The target was the YtzH-like protein from Bacillaceae.

Target sequence: MPISQKDQLTLLQDLLRNHHTDTCGSKSECEQIARLVQSLQNQETIHQDLLPLLNDVDQYSKNGIESSDLNEHISSSKDVLAQWVDTMNQLI

Starting minibinder sequence: PSARERRIDEVVGRPQREALRELVGYFSADRRGEGVDIAAEVAAYMAFKAELDRLAERLLREN

Folding the sequences together gives this model.
């Protein structure tokens, strides 16, 4: 059964919210974020206003995967993580 | 945040955050060249989140 777009967006939002709340995470979490973004970007029904956010989140996740200090990467992104969560609340 | 909001976070919010971290770890560790089953991970998380959302609604009513 295909999973719903809304459920994928909810999981993505909660992963980002956790990074914002905890200011720490794991490379595995960044990999999951990247997979969710790629799945969502390939859906023709995705809300057009989400596409710029998904592009930015994709870059965030890839930078995290390649980071030598992941928790610093996450900490330095705290304000933008909050903005992404707020934007997603408006569009989900 | 209010004392009520802190209680809800401790009973619902924090367990949800911890469970999501463990779920990601589980699906990542279970990969063996087959790729991650994103549909199964999403389904498991949403079922768990629905249970926690119902608890949060109950706590808000019971004051």
């Amino acid at each position: 059964m295909p999973i719903s777009q809304k459920d994928q967006l909810t999981l993505l939002q909660d992963l980002l919210r956790n990074h914002h709340t905890d200011t720490c995470g794991s490379k595995s979490e960044c990999e999951q974020i990247a997979r969710l973004v790629q799945s969502l970007q390939n859906q023709e029904t995705i809300h057009q206003d989400l596409l710029p956010l998904l592009n930015d989140v994709d870059q965030y996740s890839k930078n995290g995967i390649e980071s030598s200090d992941l928790n610093e990467h996450i900490s330095s992104s705290k304000d933008v993580l909050a903005q992404w969560v707020d934007t997603m609340n408006q569009l989900i | 945040p209010s004392a009520r909001e802190r209680r809800i976070d401790e009973v619902v919010g924090r367990p949800q955050r911890e469970a999501l971290r463990e779920l990601v770890g589980y699906f990542s560790a279970d990969r063996r060249g087959e790729g991650v089953d994103i549909a199964a991970e999403v389904a498991a998380y949403m079922a768990f989140k629905a249970e926690l959302d119902r608890l949060a609604e109950r706590l808000l009513r019971e004051n």

All structures and outcomes described here were computed from models of the binding interface, not measured.

## Step 1: Position 45

With the binder mutation Tyr45→Phe, the design was predicted to grip the target far more loosely than the starting sequence, the initial running best. On helix 2, Tyr45 had lain against target Leu11 and Asp14 and hydrogen-bonded to the latter. The variant had no reliable pose. Since phenylalanine lacks only the hydroxyl, that bond was probably an anchor.

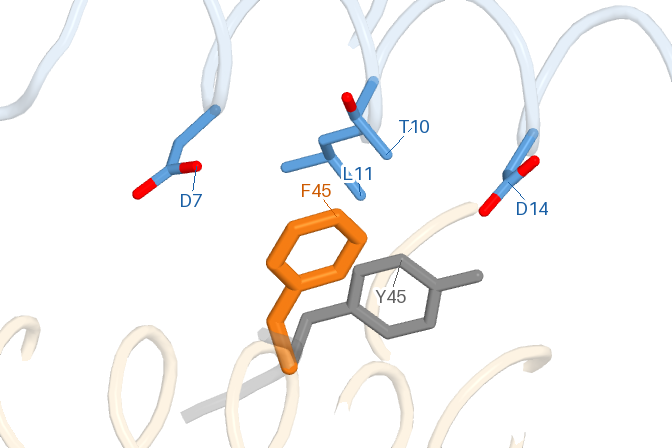
Tyr45→Phe laid onto the earlier pose, with the old side chain gray, the new one orange, and target Asp7, Thr10, Leu11 and Asp14 blue. The close-ups each come from a single predicted structure, whose polar contacts are dashed; the text follows the consensus of the predictions, so the two can differ.

## Step 2: Positions 17, 36, 39 and 41

Placed in the running best, Arg17→Pro + Val36→Asp + Ala39→Phe + Glu41→Ser shifted predicted binding very unfavorably. Binder Arg17 had formed a salt bridge with target Asp22, while the others had met target Arg35, Ile3 and Gln32, respectively. No dependable complex emerged. Proline may have distorted helix 1, but its effect was not isolated.

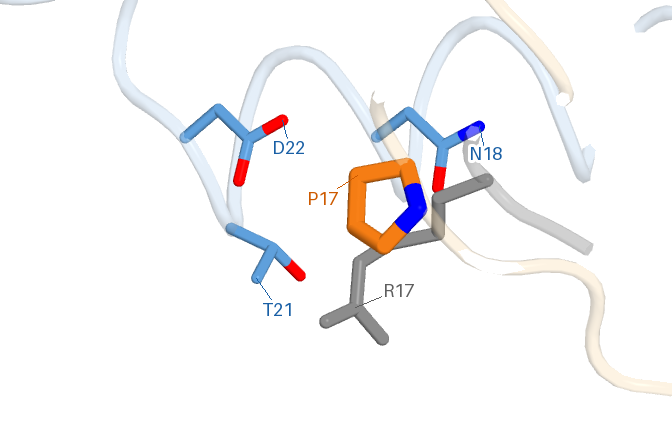
Arg17→Pro beside target Asn18, Thr21 and Asp22.

## Step 3: Positions 41 and 42

The Glu41→Arg + Val42→Ala form performed far worse in the model than the running best. On helix 2, Glu41 had hydrogen-bonded to target Gln32, and Val42 had nestled against target Ile3, Asp7 and Leu11. Either charge reversal or lost nonpolar bulk could explain why the variant found no convincing pose.

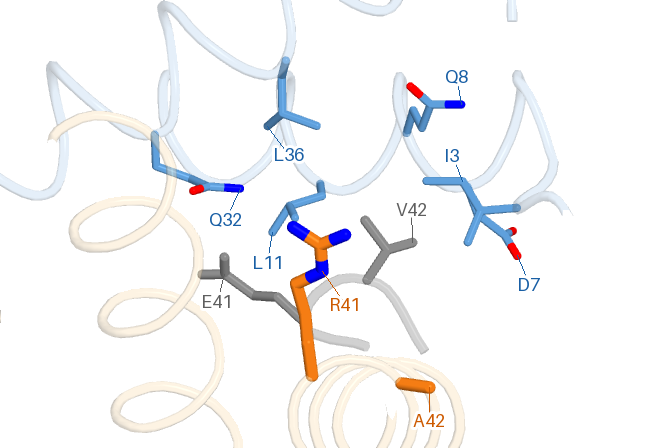
Glu41→Arg + Val42→Ala on the earlier pose, near target Ile3, Asp7, Leu11 and Gln32.

## Step 4: Positions 31, 32, 44 and 53

After Arg31→Glu + Arg32→Ala + Ala44→Gln + Asp53→Glu, the binder was expected to hold about as tightly as the running best. None of these helical residues engaged the target steadily before or after, which may explain the tolerance. The mutations were not kept.

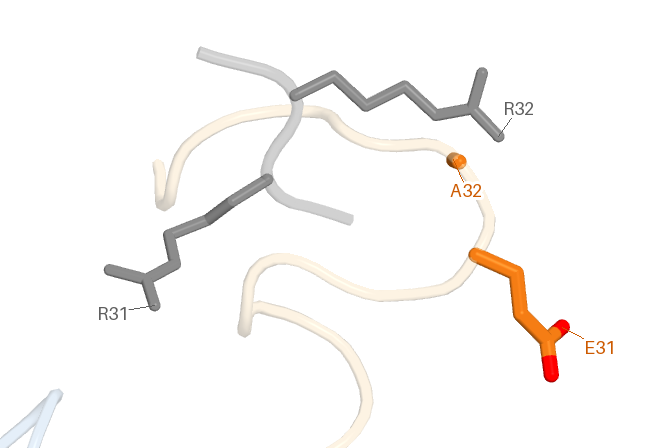
Arg31→Glu + Arg32→Ala, with the old binder laid onto the new pose and no target residue close enough to draw.

## Step 5: Positions 17 and 36

Introducing Arg17→Leu + Val36→Glu sharply weakened predicted binding and left the pose uncertain. Binder Arg17 had rested on target Asn18 and Thr21 while pairing with Asp22, a pairing leucine cannot make. In the loop, Val36 had touched target Arg35. The lost salt bridge was a plausible cause, although both variants altering Arg17 so far had also made position 36 acidic.

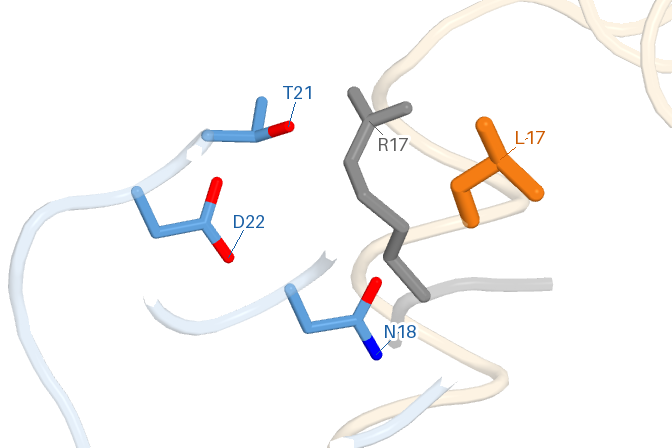
Arg17→Leu beside target Asn18, Thr21 and Asp22.

## Step 6: Position 31

The Arg31→His form was computed to perform on a par with the running best and was not retained. Neither side chain made lasting contact from this helix 1 site. A hydrogen bond appeared between binder Ser28 and target Ser28, without evident benefit.

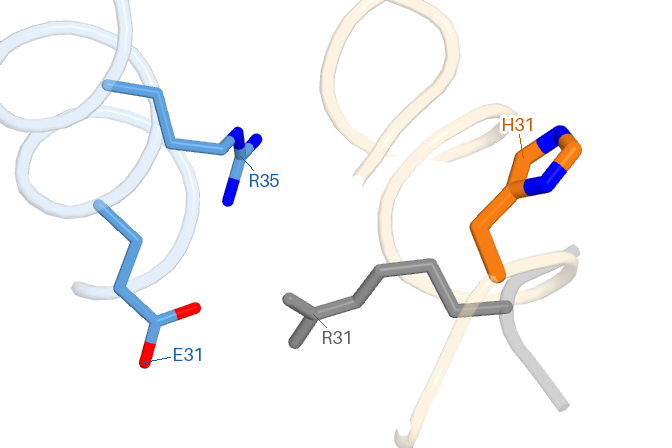
Binder Arg31→His near target Glu31 and Arg35.

## Step 7: Position 20

Once Leu20→Tyr was made, the modelled grip roughly matched that of the running best. On helix 1, leucine had contacted target Leu11, Asp14 and Leu15. Tyrosine still met the leucines and hydrogen-bonded to target Gln32, while neighboring contacts rearranged and binder Arg17 lost its backbone hydrogen bond to target Asn18. Gains and losses apparently balanced, and Leu20 stayed.

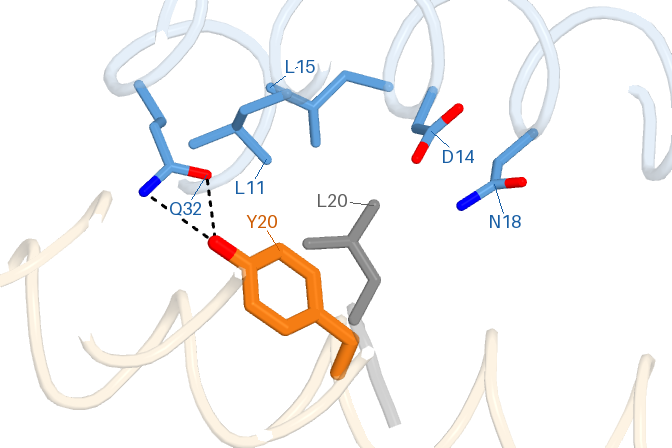
Leu20→Tyr among target Leu11, Asp14, Leu15, Asn18 and Gln32.

## Step 8: Positions 41 and 49

In the running best, Glu41→Thr + Lys49→Leu caused a large unfavorable shift in predicted binding. These helix 2 residues had supplied a hydrogen bond to target Gln32 and a salt bridge to target Asp14, respectively. Threonine has less reach than glutamate and leucine has no charge, but with no trustworthy pose and both changed together, neither could be singled out.

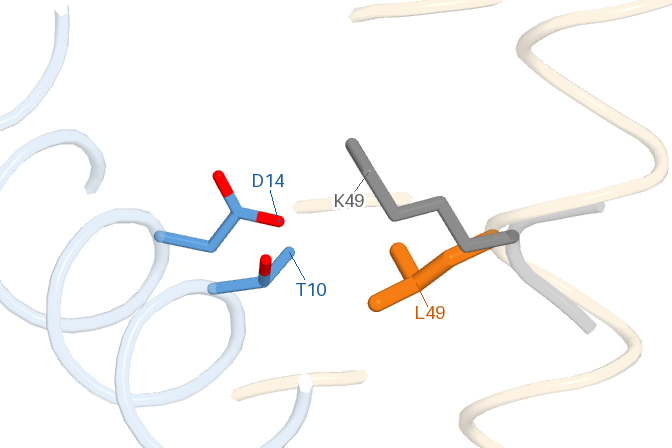
Lys49→Leu on the earlier pose, beside target Thr10 and Asp14.

## Step 9: Position 42

The Val42→Ser form fared far worse in prediction than the running best and could not be placed reliably. Valine had covered target Ile3 and Leu11, alongside Asp7. A small polar side chain presumably suited this largely hydrophobic patch poorly, consistent with the alanine-containing variant of step 3.

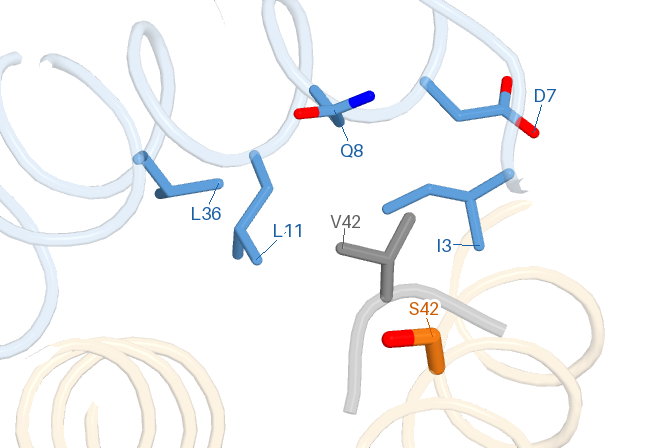
Val42→Ser on the earlier pose, near target Ile3, Asp7 and Leu11.

## Step 10: Position 38

With Ile38→Thr, the binder was predicted to hold about as firmly as the running best. Isoleucine, early in helix 2, had leaned on target Leu36, whereas threonine only grazed Gln32, Arg35 and Leu36. This hydrophobic contact therefore seemed dispensable, though the mutation was not adopted.

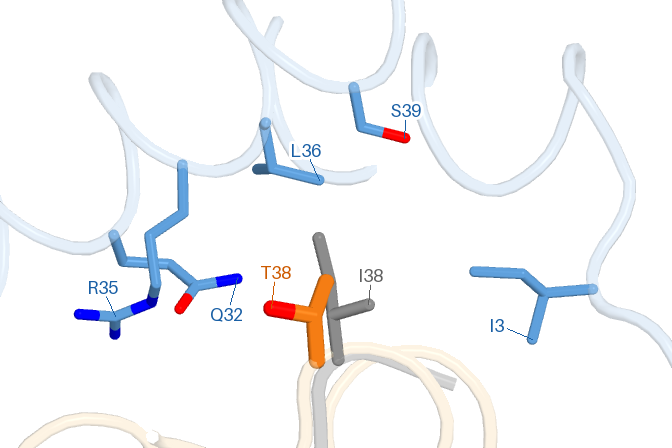
Ile38→Thr near target Gln32, Arg35 and Leu36.

## Step 11: Positions 21 and 36

Adding Arg21→Val + Val36→Trp to the running best greatly reduced predicted binding. From helix 1, Arg21 had bridged target Asp22 and Glu29 and hydrogen-bonded to the backbone of Cys24. Valine can do neither, although the bulky tryptophan in the loop might also have contributed. No clear binding mode remained.

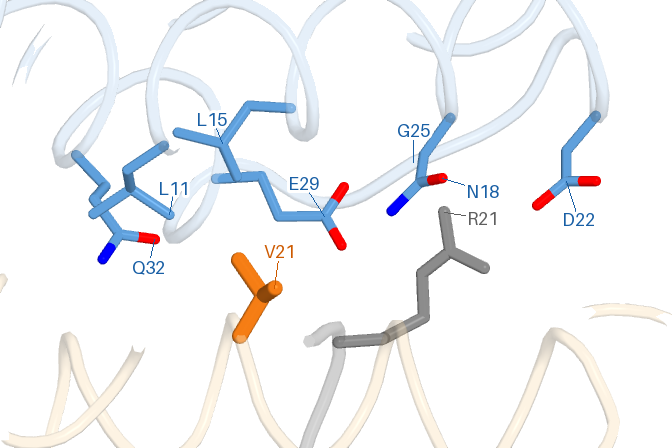
Arg21→Val near target Asn18, Asp22 and Glu29.

## Step 12: Positions 30 and 48

The Asp30→His + Phe48→Leu form was predicted to outperform the running best and replaced it. Neither site, on helices 1 and 2 respectively, touched the target consistently in either design. Binder Ser28 gained a hydrogen bond to target Ser28, while other contacts lapsed, including that of binder Val36 with target Arg35. The contacts did not explain the gain, since the same serine bond had brought none in step 6.

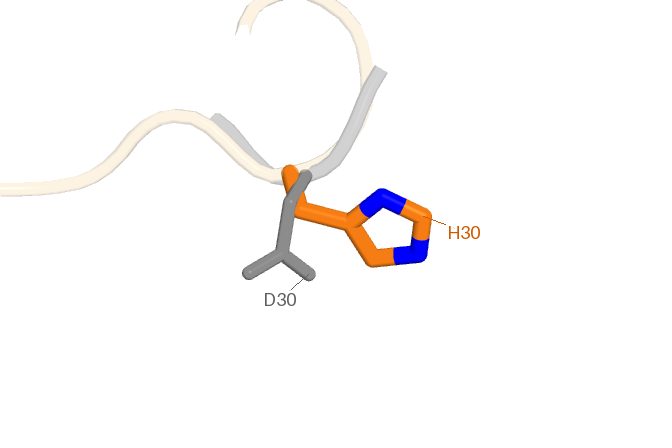
Asp30→His, with no target residue close enough to draw.

## Step 13: Position 45

Once Tyr45→Glu was made, the expected grip was far looser than that of the running best, and the pose was unresolved. Glutamate removed the ring that had covered target Leu11 and would have brought negative charge toward Asp14. Together with step 1, this suggested a need for tyrosine's hydrogen-bond donor.

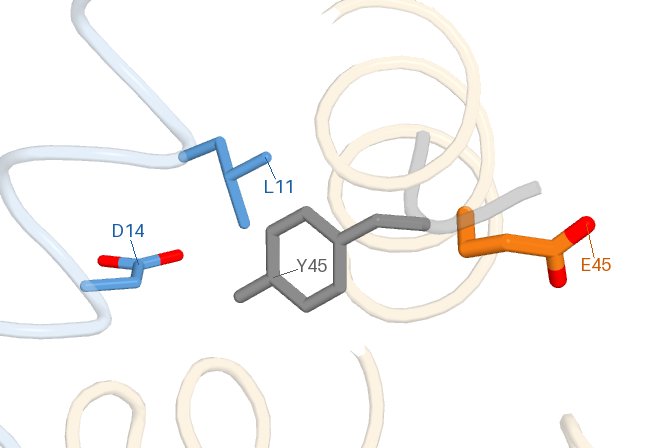
Tyr45→Glu on the earlier pose, beside target Leu11 and Asp14.

## Step 14: Positions 16, 20, 21 and 46

Placed in the running best, Gln16→Asn + Leu20→Phe + Arg21→Lys + Met46→Lys shifted computed binding steeply downward, leaving no credible pose. Binder Gln16 had only brushed target Asp14, and position 20 had previously accepted a ring. Lysine may have failed to reproduce arginine's network around target Asp22 and Glu29, or methionine's fit against target Asp7 and Thr10, but the causes could not be separated.

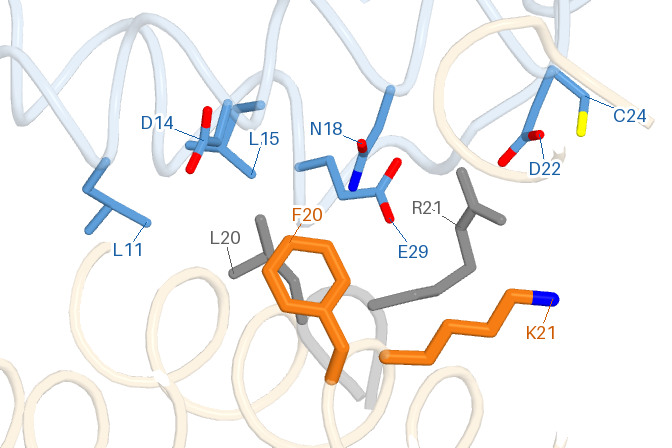
Leu20→Phe + Arg21→Lys on the earlier pose, near target Leu11, Leu15, Asp22 and Glu29.

## Step 15: Position 52

The Leu52→Phe form performed far better in the model than the running best and was carried forward. Neither residue made steady target contact from helix 2, and binder Lys49 even lost its salt bridge to target Asp14. The larger ring might have improved packing within the binder, but the interface contacts offered no explanation.

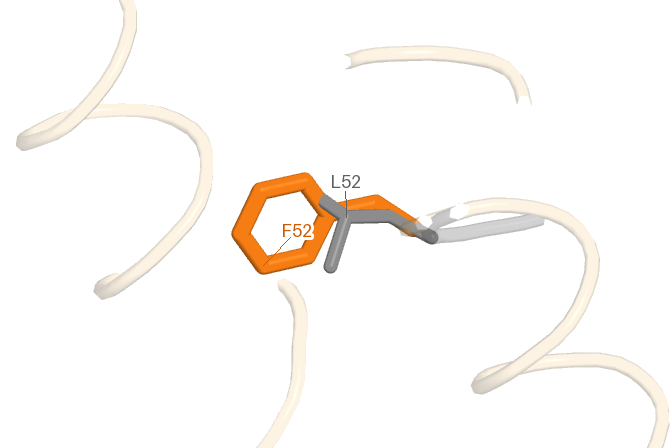
Leu52→Phe, with no target residue near enough to show.

## Step 16: Positions 31, 36, 42 and 46

After Arg31→Trp + Val36→Tyr + Val42→Phe + Met46→Tyr, the binder was predicted to grip far more loosely than the running best. Trp31 found no steady partner, but Tyr36 and Tyr46 hydrogen-bonded to target Gln32 and Asp7, respectively, and Phe42 met target Ile3, Asp7 and Leu11. Meanwhile, binder Glu41 lost its hold on target Gln32, and binder Ile38 left Arg35. The added bulk may have disturbed the fit despite creating new contacts.

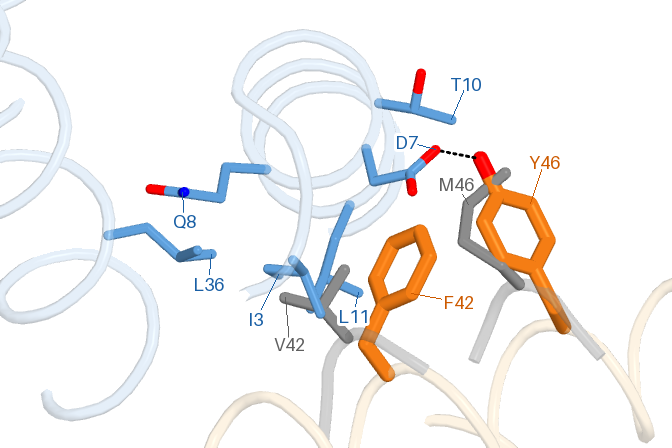
Val42→Phe + Met46→Tyr near target Ile3, Asp7, Thr10 and Leu11.

## Step 17: Positions 9, 26, 31 and 49

Introducing Asp9→Glu + Tyr26→Leu + Arg31→Glu + Lys49→Arg shifted predicted binding favorably, giving a new running best. Binder positions 9 and 26 had no steady target partners. Binder Arg31 had sat near the like charge of target Arg35, whereas Glu31 formed a salt bridge with it, a pairing absent in the different background of step 4. Arg49 restored the bridge to target Asp14, despite lying near target Arg17, and binder Phe27 settled against target Leu11 and Gln32. Better charge matching probably helped, though no mutation was tested alone.

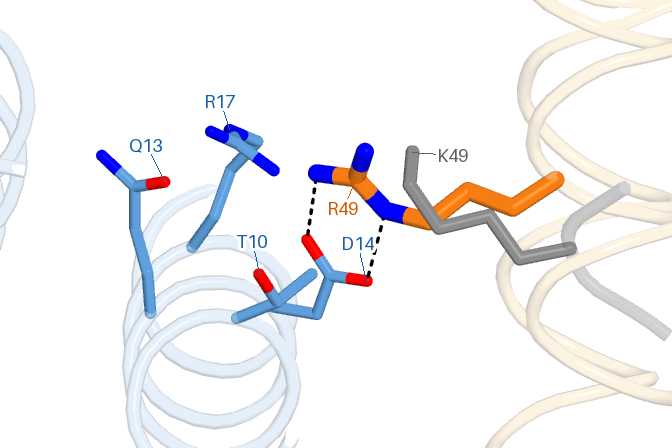
Lys49→Arg beside target Thr10, Gln13, Asp14 and Arg17.

## Step 18: Position 31

The Glu31→Leu form was computed to perform worse than the running best. Leucine still lay against target Arg35 but lost the salt bridge, and binder Phe27 parted from target Leu11. This single mutation supported a role for the negative charge in this background.

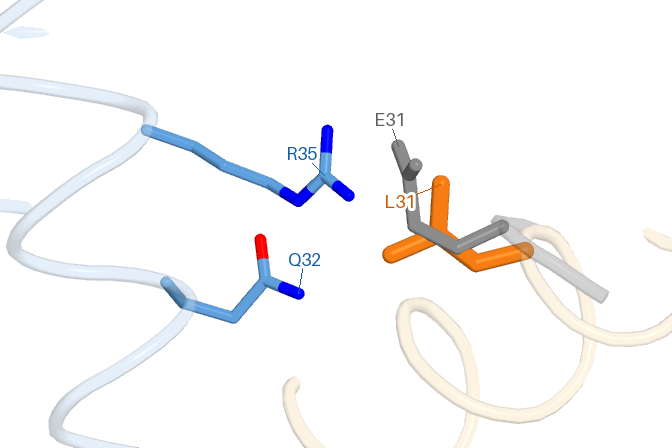
Binder Glu31→Leu beside target Gln32 and Arg35.

## Step 19: Positions 16 and 17

With Gln16→Arg + Arg17→Ser, the predicted grip was looser than that of the running best. Binder Gln16 had skimmed target Asp14, whereas Arg16 approached the positive charge of target Arg17. Binder Ser17 hydrogen-bonded to target Asn18 but gave up the salt bridge to Asp22 and the contact with Thr21. Repulsion, lost pairing or both could have been responsible.

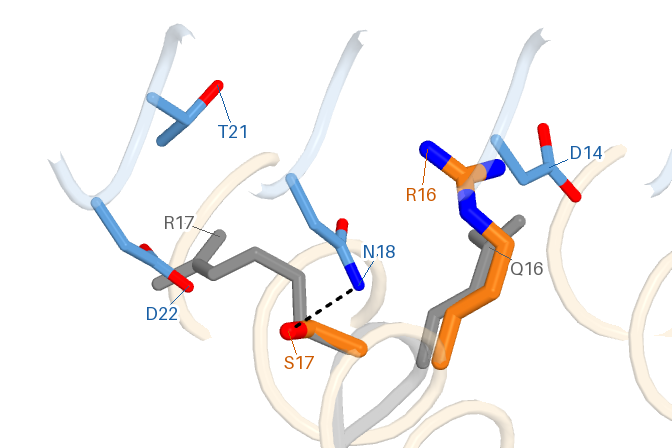
Gln16→Arg + Arg17→Ser near target Asp14, Asn18, Thr21 and Asp22.

## The resulting design

The overall best came from step 17 and was predicted to bind far better than the start, with a confidently modelled interface. It carried Asp9→Glu + Tyr26→Leu + Asp30→His + Arg31→Glu + Phe48→Leu + Lys49→Arg + Leu52→Phe.

Final sequence: PSARERRIEEVVGRPQREALRELVGLFSAHERGEGVDIAAEVAAYMALRAEFDRLAERLLREN

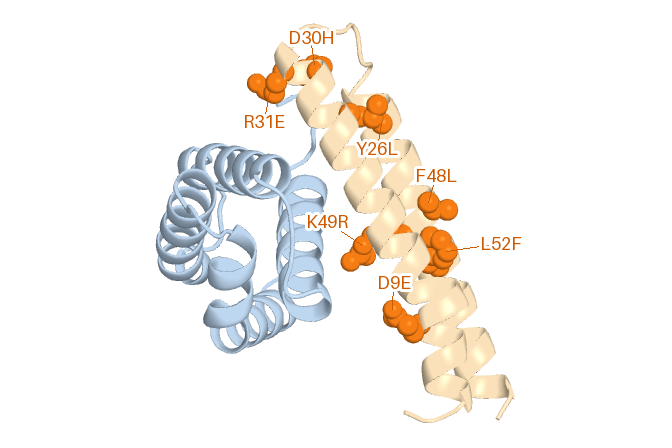
The final complex, with the target pale blue, the binder pale orange and side chains differing from the start as orange spheres.

## What the target asked of a binder

The predictions favored nonpolar packing around target Leu11, bordered by complementary charges. The clearest preferences lay on binder helix 2: Tyr45, whose hydroxyl reached target Asp14, and a compact hydrophobic Val42 against target Ile3 and Leu11. Binder Leu20, Val24, Phe27 and Met46 completed the packing.

Around this patch, the models favored binder Arg17 and Arg21 facing the acidic region of target Asp22 and Glu29, and Arg49 facing target Asp14, although that evidence came from combined mutations. An acid at binder position 31 suited target Arg35 in the final background. Away from the interface, Phe52 and the His30 and Leu48 pair were also favored, while positions 20 and 38 allowed some latitude.

The predictions argued against removing the Tyr45 hydroxyl or making position 42 small and polar. Less conclusively, they disfavored replacing the interface arginines, adding positive charge at binder position 16, and crowding the interface with several new aromatic side chains at once.